A binder for this site on divinyl protochlorophyllide a 8-vinyl-reductase from Roseiarcus fermentans faces a mixed chemical problem. The surface is largely helical and rich in leucine, alanine, valine and proline, yet it also carries arginines and a tryptophan. Nonpolar groups need covering without leaving charged ones stripped of water and short of partners.

Target sequence: MSLAPSPSDSRATGRAHAATAVVGPNAAIQLIGVLRARTDPETLRRILAAAGVPEWEARPPDRMVDERPVAALHRATRAGLDAEPGKAILTEAGSRTGDYILANRIPAAARAVLKPLPSWLSSRLLARAIATHAWTFVGSGRFRCDRGDGLAFEIAMNPFCAGESSADPVCVWHAAVFRRLFDALVSRNTRVVETHCCARGDPCCRFALSGIGK

Starting 91-residue minibinder: MKSYDEILKELEKNHPEEFEEVKEIFFELKKKSPKLAALLAAMMALGLYDIFDDDDEDFFDFDDDFGFDFDNYEFLKKLFKKVKKIFLKHL

A model of the two together, with the target as the first chain:
């Protein structure tokens, strides 16, 4: 059965019900790891408590996990730190998540083939693979790949910033995941900028990718 | 759901005729173009089983340096569907 990001796909097979929205555990594991490495233990505990998951200090999730506490952890990280340290932590967490995906979810054979391909082809293959598996990092959000005037990824109704209000885009973790995957498999010059964000009141989070053709 | 490597291991151990058929398909692609054989492997390893379902030629650009022409695209598509049919039995 297709994992396609079609918005009206009921995911009708024996797959998880639409009301039971889960994400991959790396959205939590890697962020907790960076918080542990870059902040003092009191700060980590405070952020975990604010997110409602104090138990994750000792036992982070190790399998698919409810999106809500993971999203709360991302929001609590942004709320509990100054803007620049918070961005740096979320960026590093996203890069570590990308590293995990590269090492554990993308077969070595696929990596070996993607790297020498021309970037237009490797980017389209990687974007398609990301879209096929998008539910692991967008949960109940709706993922779309747009190839109009360049490559962009969109997440509508993104749970990771739900209920947040910000003057600026906040989805630094997602941007870092995308950048790391493309940097490794498509182009070392890849840049990713979140140009639209649900937290800012935009209709979706939109991530523009550039540097692909070089 | 079984990975690309797990399916190949199962075919080799438990379904030797299908395993030989997959090897023959990759061999035929490799004779025509090692790049096409590598591309088929990558698409299967990434789990892109529906990549040819829409017959969307916009996905592949025939005028770039990869060496795609329409004949190579049709050959790849034909053999991809054969490998896909075998793999889907064992997912």
């Amino acid at each position: 059965m297709s994992l396609a990001p079609s918005p009206s796909d009921s995911r009708a097979t024996g797959r998880a019900h639409a009301a039971t929205a889960v994400v991959g555990p790396n959205a939590a594991i890697q962020l907790i790891g960076v918080l542990r490495a870059r902040t003092d233990p009191e700060t980590l505990r405070r952020i975990l408590a604010a997110a409602g998951v104090p138990e994750w200090e000792a036992r982070p999730p190790d399998r698919m996990v409810d999106e809500r506490p993971v999203a709360a952890l991302h929001r609590a990280t942004r709320a509990g730190l100054d803007a620049e340290p918070g961005k740096a932590i979320l960026t590093e967490a996203g890069s570590r998540t990308g590293d995990y995906i590269l090492a554990n979810r993308i077969p070595a054979a696929a990596r070996a083939v993607l790297k020498p391909l021309p970037s237009w082809l490797s980017s389209r293959l990687l974007a398609r693979a990301i879209a096929t598996h998008a539910w692991t990092f967008v949960g109940s959000g709706r993922f779309r790949c747009d190839r109009g005037d360049g490559l962009a990824f969109e997440i509508a109704m993104n749970p990771f910033c739900a209920g947040e209000s910000s003057a600026d885009p906040v989805c630094v973790w997602h941007a870092a995941v995308f950048r790391r995957l493309f940097d490794a498999l498509v182009s070392r010059n890849t840049r990713v900028v979140e140009t639209h964000c649900c937290a800012r009141g935009d209709p979706c989070c939109r991530f523009a990718l550039s540097g692909i053709g070089k | 759901m079984k990975s690309y490597d797990e399916i190949l291991k199962e075919l080799e151990k438990n379904h030797p005729e299908e395993f030989e058929e997959v090897k023959e398909i990759f061999f035929e692609l490799k004779k025509k173009s090692p790049k096409l054989a590598a591309l088929l492997a990558a698409m299967m390893a990434l789990g892109l089983y529906d990549i040819f379902d829409d017959d969307d030629e916009d996905f592949f650009d025939f005028d770039d340096d990869f060496g795609f022409d329409f004949d190579n695209y049709e050959f790849l598509k034909k053999l991809f569907k054969k490998v896909k049919k075998i793999f889907l039995k064992h997912l």

All structures and effects here come from computation, and none from experiment.

Residues numbered above 100 belong to the target, and all others to the binder. At the start, the binder's third helix lies against the target's V113, L114, L121 and L125, while the acidic, phenylalanine-rich loop after it meets W120, R124 and R128. Each step mutates the incumbent, the best design so far.

Step 1. Does F68L, in the binder's loop, compromise binding relative to the starting design?

Prediction: No, it is an improvement, and F68L is kept. The phenylalanine only grazes the target's L121, and the leucine makes no lasting contact. Elsewhere, L39 gains L117 and L48 gains L125, while A45 loses P107. The benefit may be indirect, with a smaller side chain letting nearby residues settle.

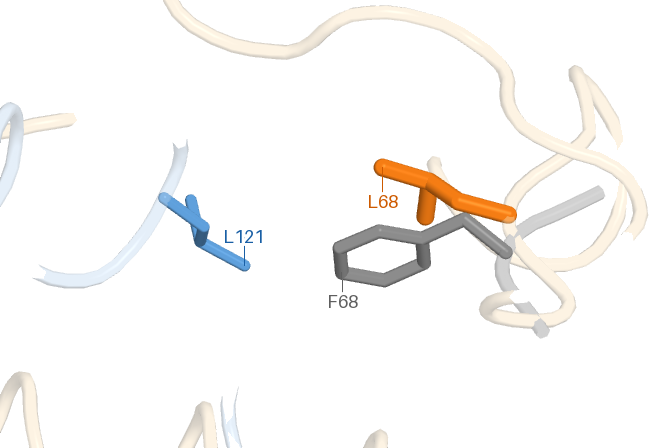
F68L near L121, with the old side chain in gray, the new one in orange and target residues in blue, as in all close-ups. Only one of the repeated predictions is pictured each time, with dashes for its possible hydrogen bonds; a bond that most other predictions lack is treated as absent in the text.

Step 2. In which direction does K78E, in the fourth helix, shift affinity?

Prediction: Neither; affinity is likely unchanged, and the incumbent stays. Neither lysine nor glutamate steadily touches the target, which may explain why the charge reversal passes unnoticed.

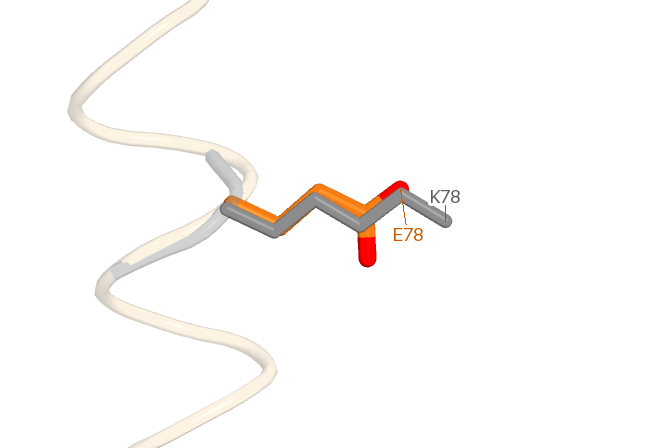
K78E, with no target residue close enough to draw.

Step 3. Would you expect F59W, in the loop, to push affinity up or down?

Prediction: Down, so it is dropped. F59 rests on the target's R124 and L125 and hydrogen-bonds to R124 through its backbone. Tryptophan retains only L125, and the L39–L117 and F60–L121 contacts also vanish. The larger ring probably unsettles the packing around it.

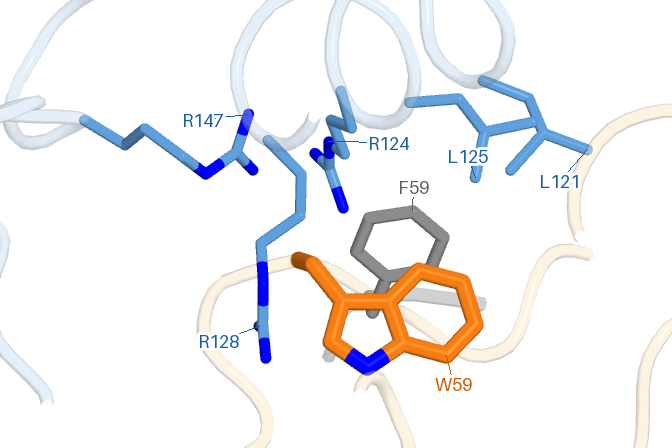
F59W beside L121, R124, L125, R128 and R147.

Step 4. Does K32R, in the second helix, weaken binding?

Prediction: No, it matches the incumbent, which stays. The positive charge is preserved, and neither side chain has a steady target partner.

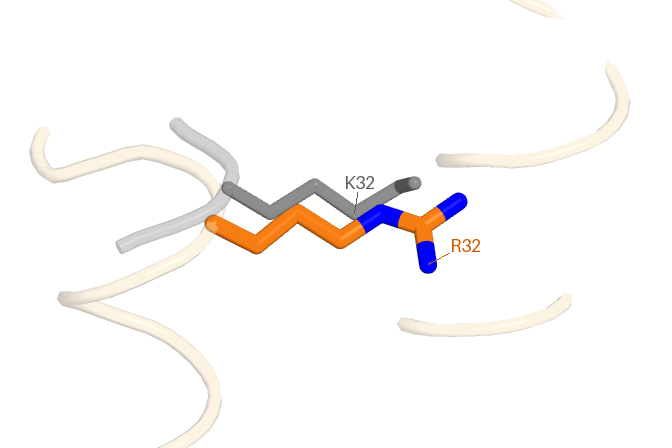
K32R, with no target residue within drawing range.

Step 5. Which way does L46K, in the third helix, move affinity?

Prediction: Sharply downward, and it is rejected. L46 nestles among the target's A110, L114, L125 and A129, whereas the lysine variant has no reliable docked arrangement. Burying a charge among these nonpolar groups would be costly, a likely cause.

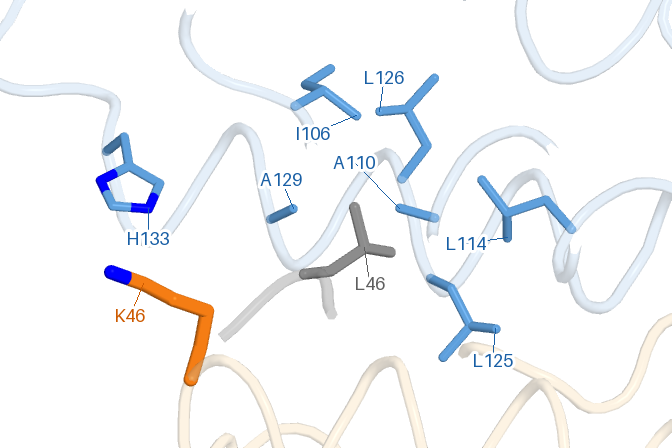
L46K amid target residues including A110, L114, L125 and A129.

Step 6. What is your view of L40F/A45E/F59W, spanning the third helix and loop: affinity up or down?

Prediction: Far down, with no trustworthy pose, and the set is discarded. In the incumbent, L40 has no steady target contact, A45 touches A110, and F59 holds R124 and L125. F59W alone is already unfavorable, and glutamate may suit the spot beside A110 poorly, but the extra loss cannot be assigned to one mutation.

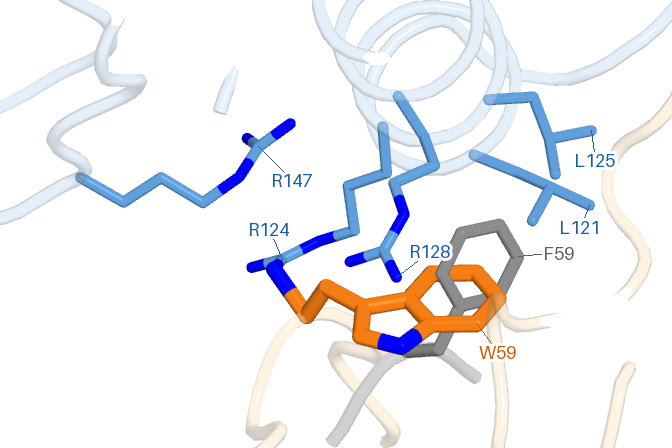
The F59W part of this step, with L121, R124, L125, R128 and R147.

Step 7. Does Y4E/L39Y/F60S, in the first helix, third helix and loop, compromise binding?

Prediction: Yes, severely; the model cannot place the binder with confidence, and the incumbent stands. Y4 covers the target's A109, L39 contacts L117, L121 and L125, and F60 leans on L121. Each substitution brings more polarity to a nonpolar contact, so any or all could be responsible.

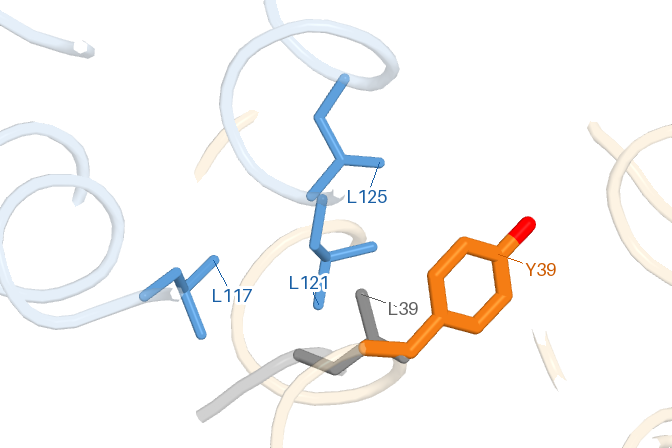
The L39Y part of this step, facing L117, L121 and L125.

Step 8. Predict how A38Y/A45S/L48R, in and just after the third helix, shifts affinity.

Prediction: Steeply downward, with no convincing pose, so none is kept. A38 brushes the target's V113, P116 and L117, A45 meets A110, and L48 lies on L125, R128 and A129. Tyrosine could crowd its site, serine adds polarity, and arginine could repel R128, but these effects are not separated.

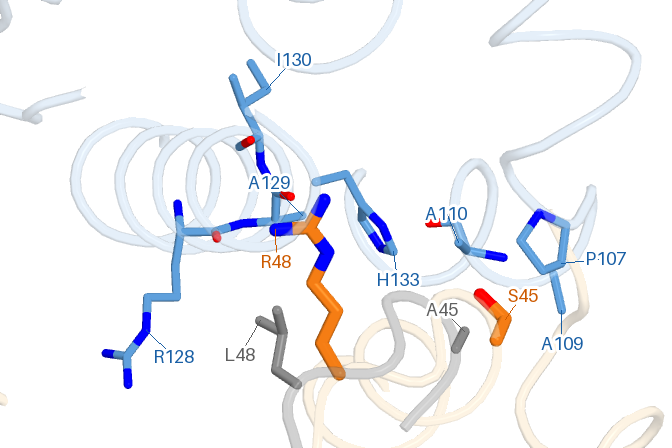
L48R and A45S near target residues including P107, A110, R128 and A129.

Step 9. Does the loop mutation D63E push affinity up or down?

Prediction: Strongly down, and D63 stays. The aspartate hydrogen-bonds to the target's W120. Glutamate keeps the charge and adds only a methylene, yet no dependable pose emerges. Reach or loop shape may matter, though one bond hardly explains so large an effect.

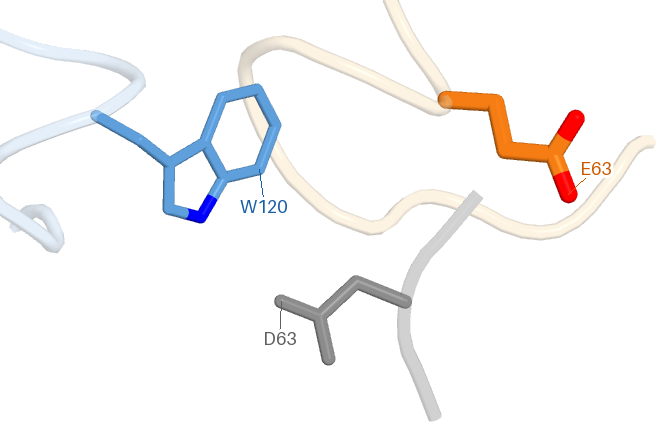
D63E next to W120.

Step 10. Does D63Y, at the same position, compromise binding?

Prediction: Yes, heavily, and it is also set aside. Tyrosine replaces the carboxylate that bonds to W120 with a bulky phenol, and the pose is again uncertain. Both replacements are longer than aspartate, suggesting that this loop position prefers a short side chain.

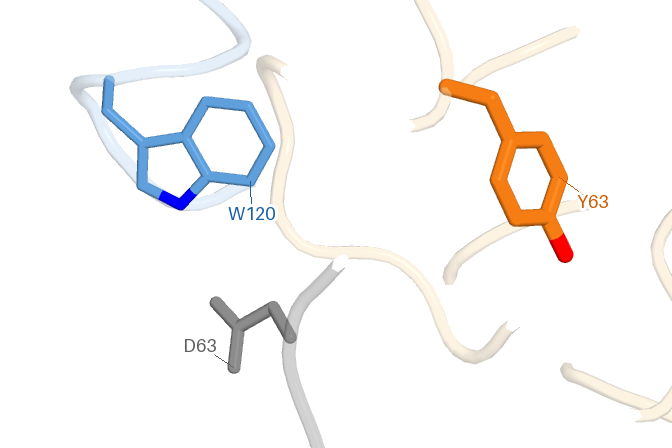
D63Y next to W120.

Step 11. In which direction does D61Y, also in the loop, shift affinity?

Prediction: Neither, it seems, and the incumbent remains. D61 touches the target's W120 and forms a salt bridge with R124. Tyrosine lies against both and hydrogen-bonds to R124, plausibly making up for the lost charge pair.

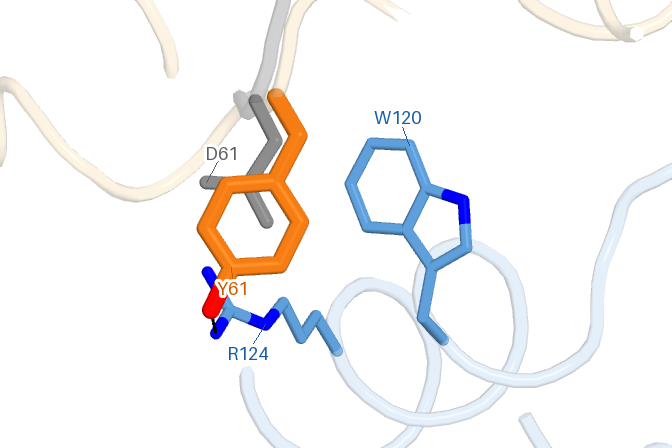
D61Y with W120 and R124.

Step 12. How would you call S3N/D58N/F66L, near the N-terminus and in the loop: up or down?

Prediction: Up, and all three join the incumbent. N3 reaches the target's P107, where serine had no steady contact. N58 keeps the backbone hydrogen bond to R124 but loses the one to R147. L66 sits on W120 and L121, whereas F66 covered L117, P118 and L121. No single mutation can take the credit. The D63–W120 bond also disappears, so that bond is apparently dispensable here.

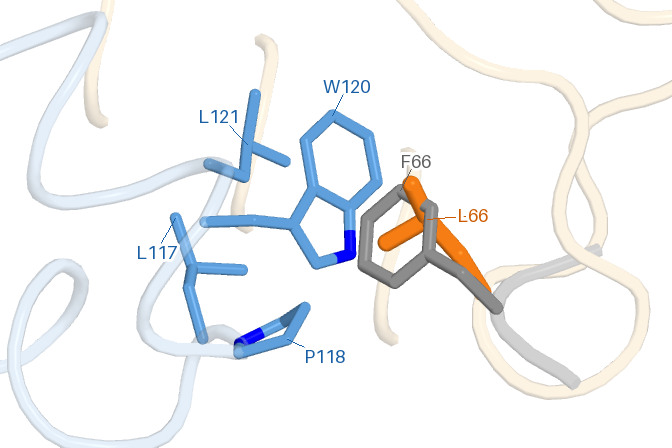
The F66L part of this step, with L117, P118, W120 and L121.

Step 13. Does K78E compromise binding when made in this incumbent?

Prediction: Yes, greatly, and K78 is retained. The variant has no credible pose, although K78 makes no steady target contact and the same mutation is neutral in step 2. The contacts do not explain this, and it cautions against assuming that a result transfers between backgrounds.

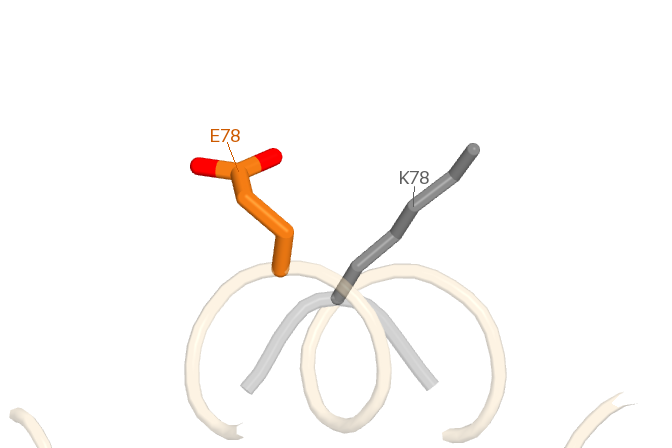
K78E, with no target residue near enough to show.

Step 14. Which way does the loop mutation D61E shift affinity?

Prediction: Upward; affinity likely rises, and E61 is carried forward. Like aspartate, it touches the target's W120 and pairs with R124. The partners are unchanged, so the gain may come from a longer side chain reaching them more comfortably while keeping the charge that tyrosine lacks.

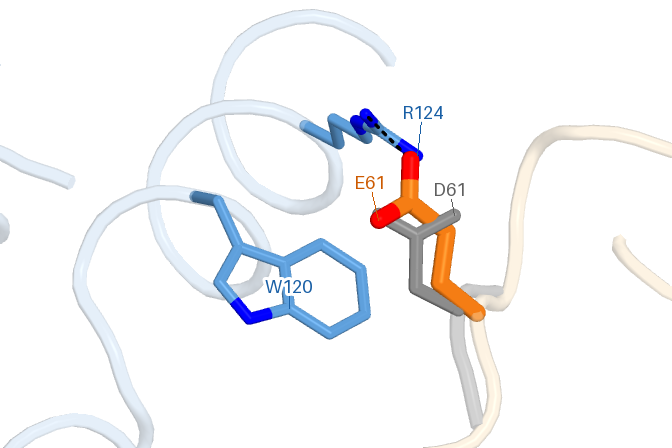
D61E with W120 and R124.

Step 15. Would you expect L39F, in the third helix, to raise or lower affinity?

Prediction: It lowers it greatly and is rejected. L39 fits against the target's L117, L121 and L125, but with phenylalanine no well-defined complex is found. Both are hydrophobic, so ring size or shape is the likely problem, consistent with the step that includes L39Y.

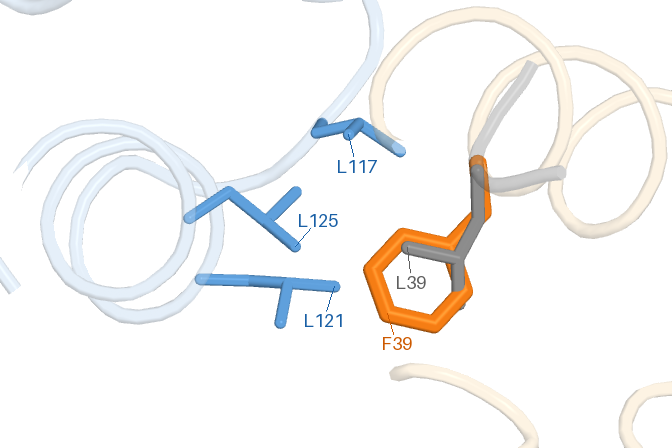
L39F facing L117, L121 and L125.

Step 16. Does F59D, in the loop, compromise binding?

Prediction: Yes, badly, and F59 stays. The binder shifts, and aspartate leaves the target's R124 and L125 to skim R144 and C145. Y4 and D5 lose P107, and D5 loses its bond to the A108 backbone. New contacts from A45, L46 and D65 do not compensate. Together with F59W, this suggests a need for a nonpolar group of about phenylalanine's size.

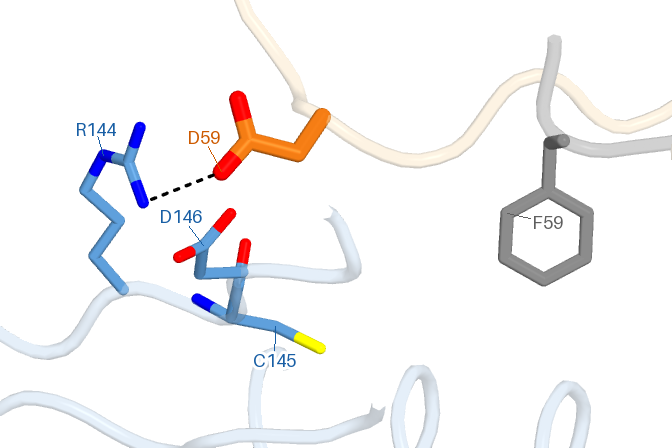
F59D with R144, C145 and D146.

Step 17. Predict the direction in which L48V, just past the third helix, shifts affinity.

Prediction: Far downward, so it is not adopted. Valine keeps the target's R128 and A129 but loses L125, probably for lack of reach. N3, Y4 and D5 all come off P107. Added contacts, including a D56–R128 salt bridge, do not offset the losses.

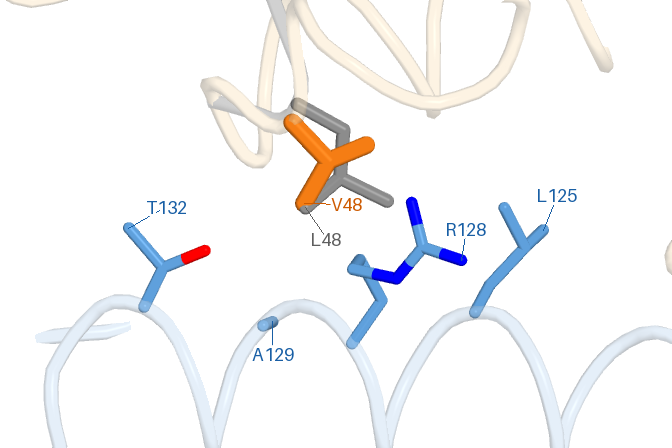
L48V with L125, R128, A129 and T132.

Step 18. What do you make of K35W, in the third helix: affinity up or down?

Prediction: Neither, it seems, and the incumbent holds. Lysine barely reaches the target's P116 and L117, while tryptophan settles on both. A38, A45 and L46 gain contacts too, but N3, Y4 and D5 lose P107. Gains and losses may simply cancel.

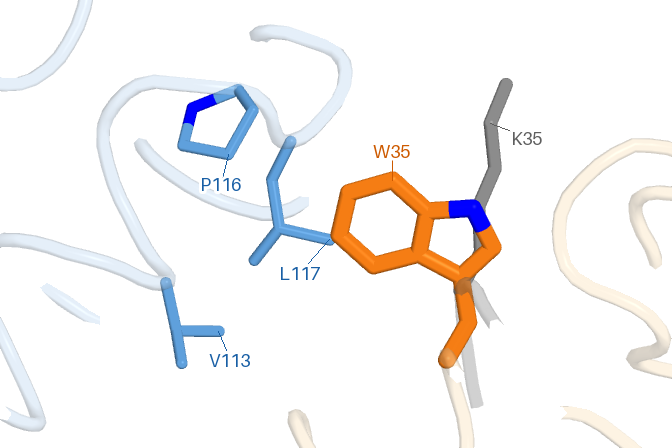
K35W near V113, P116 and L117.

The best design overall is the incumbent from step 14, carrying S3N/D58N/D61E/F66L/F68L. It is predicted to bind far better than the start, and its interface is modelled with confidence.

Final sequence: MKNYDEILKELEKNHPEEFEEVKEIFFELKKKSPKLAALLAAMMALGLYDIFDDDDENFFEFDDDLGLDFDNYEFLKKLFKKVKKIFLKHL

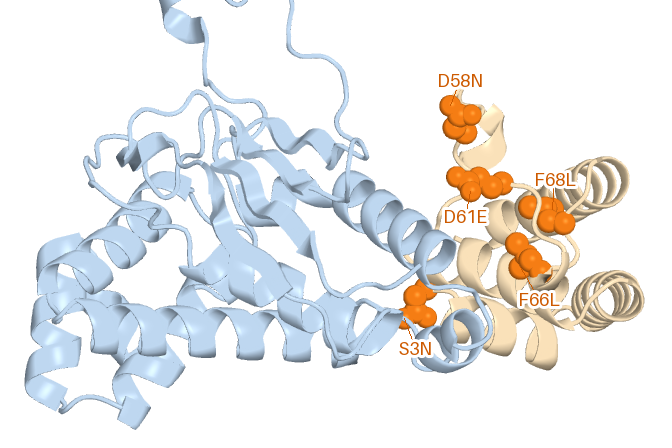
The final complex, with the target in pale blue, the binder in pale orange and side chains that differ from the start as orange spheres.

For this target, the predictions favor a closely fitted nonpolar core. Binder leucines at 39, 46 and 48 and phenylalanine at 59 converge on the target's L125. Alanines at 41, 42 and 45 lie against A110, V113 and L114, while F60 and L66 cover L121 and residues 3 to 5 rest on P107.

Around that core, they favor acidic partners for the target's arginines: D50 and D54 for R128, D56 for R147 and, best supported, glutamate at 61 for R124, which also bonds to the backbone at 58 and 59. Leucine is preferred to phenylalanine at 68, despite making no steady contact.

The predictions argue against charge at 46 or 59, larger rings at 39 or 59, a shorter side chain at 48 and a longer one at 63. Even K78, away from the interface, cannot be assumed free to change.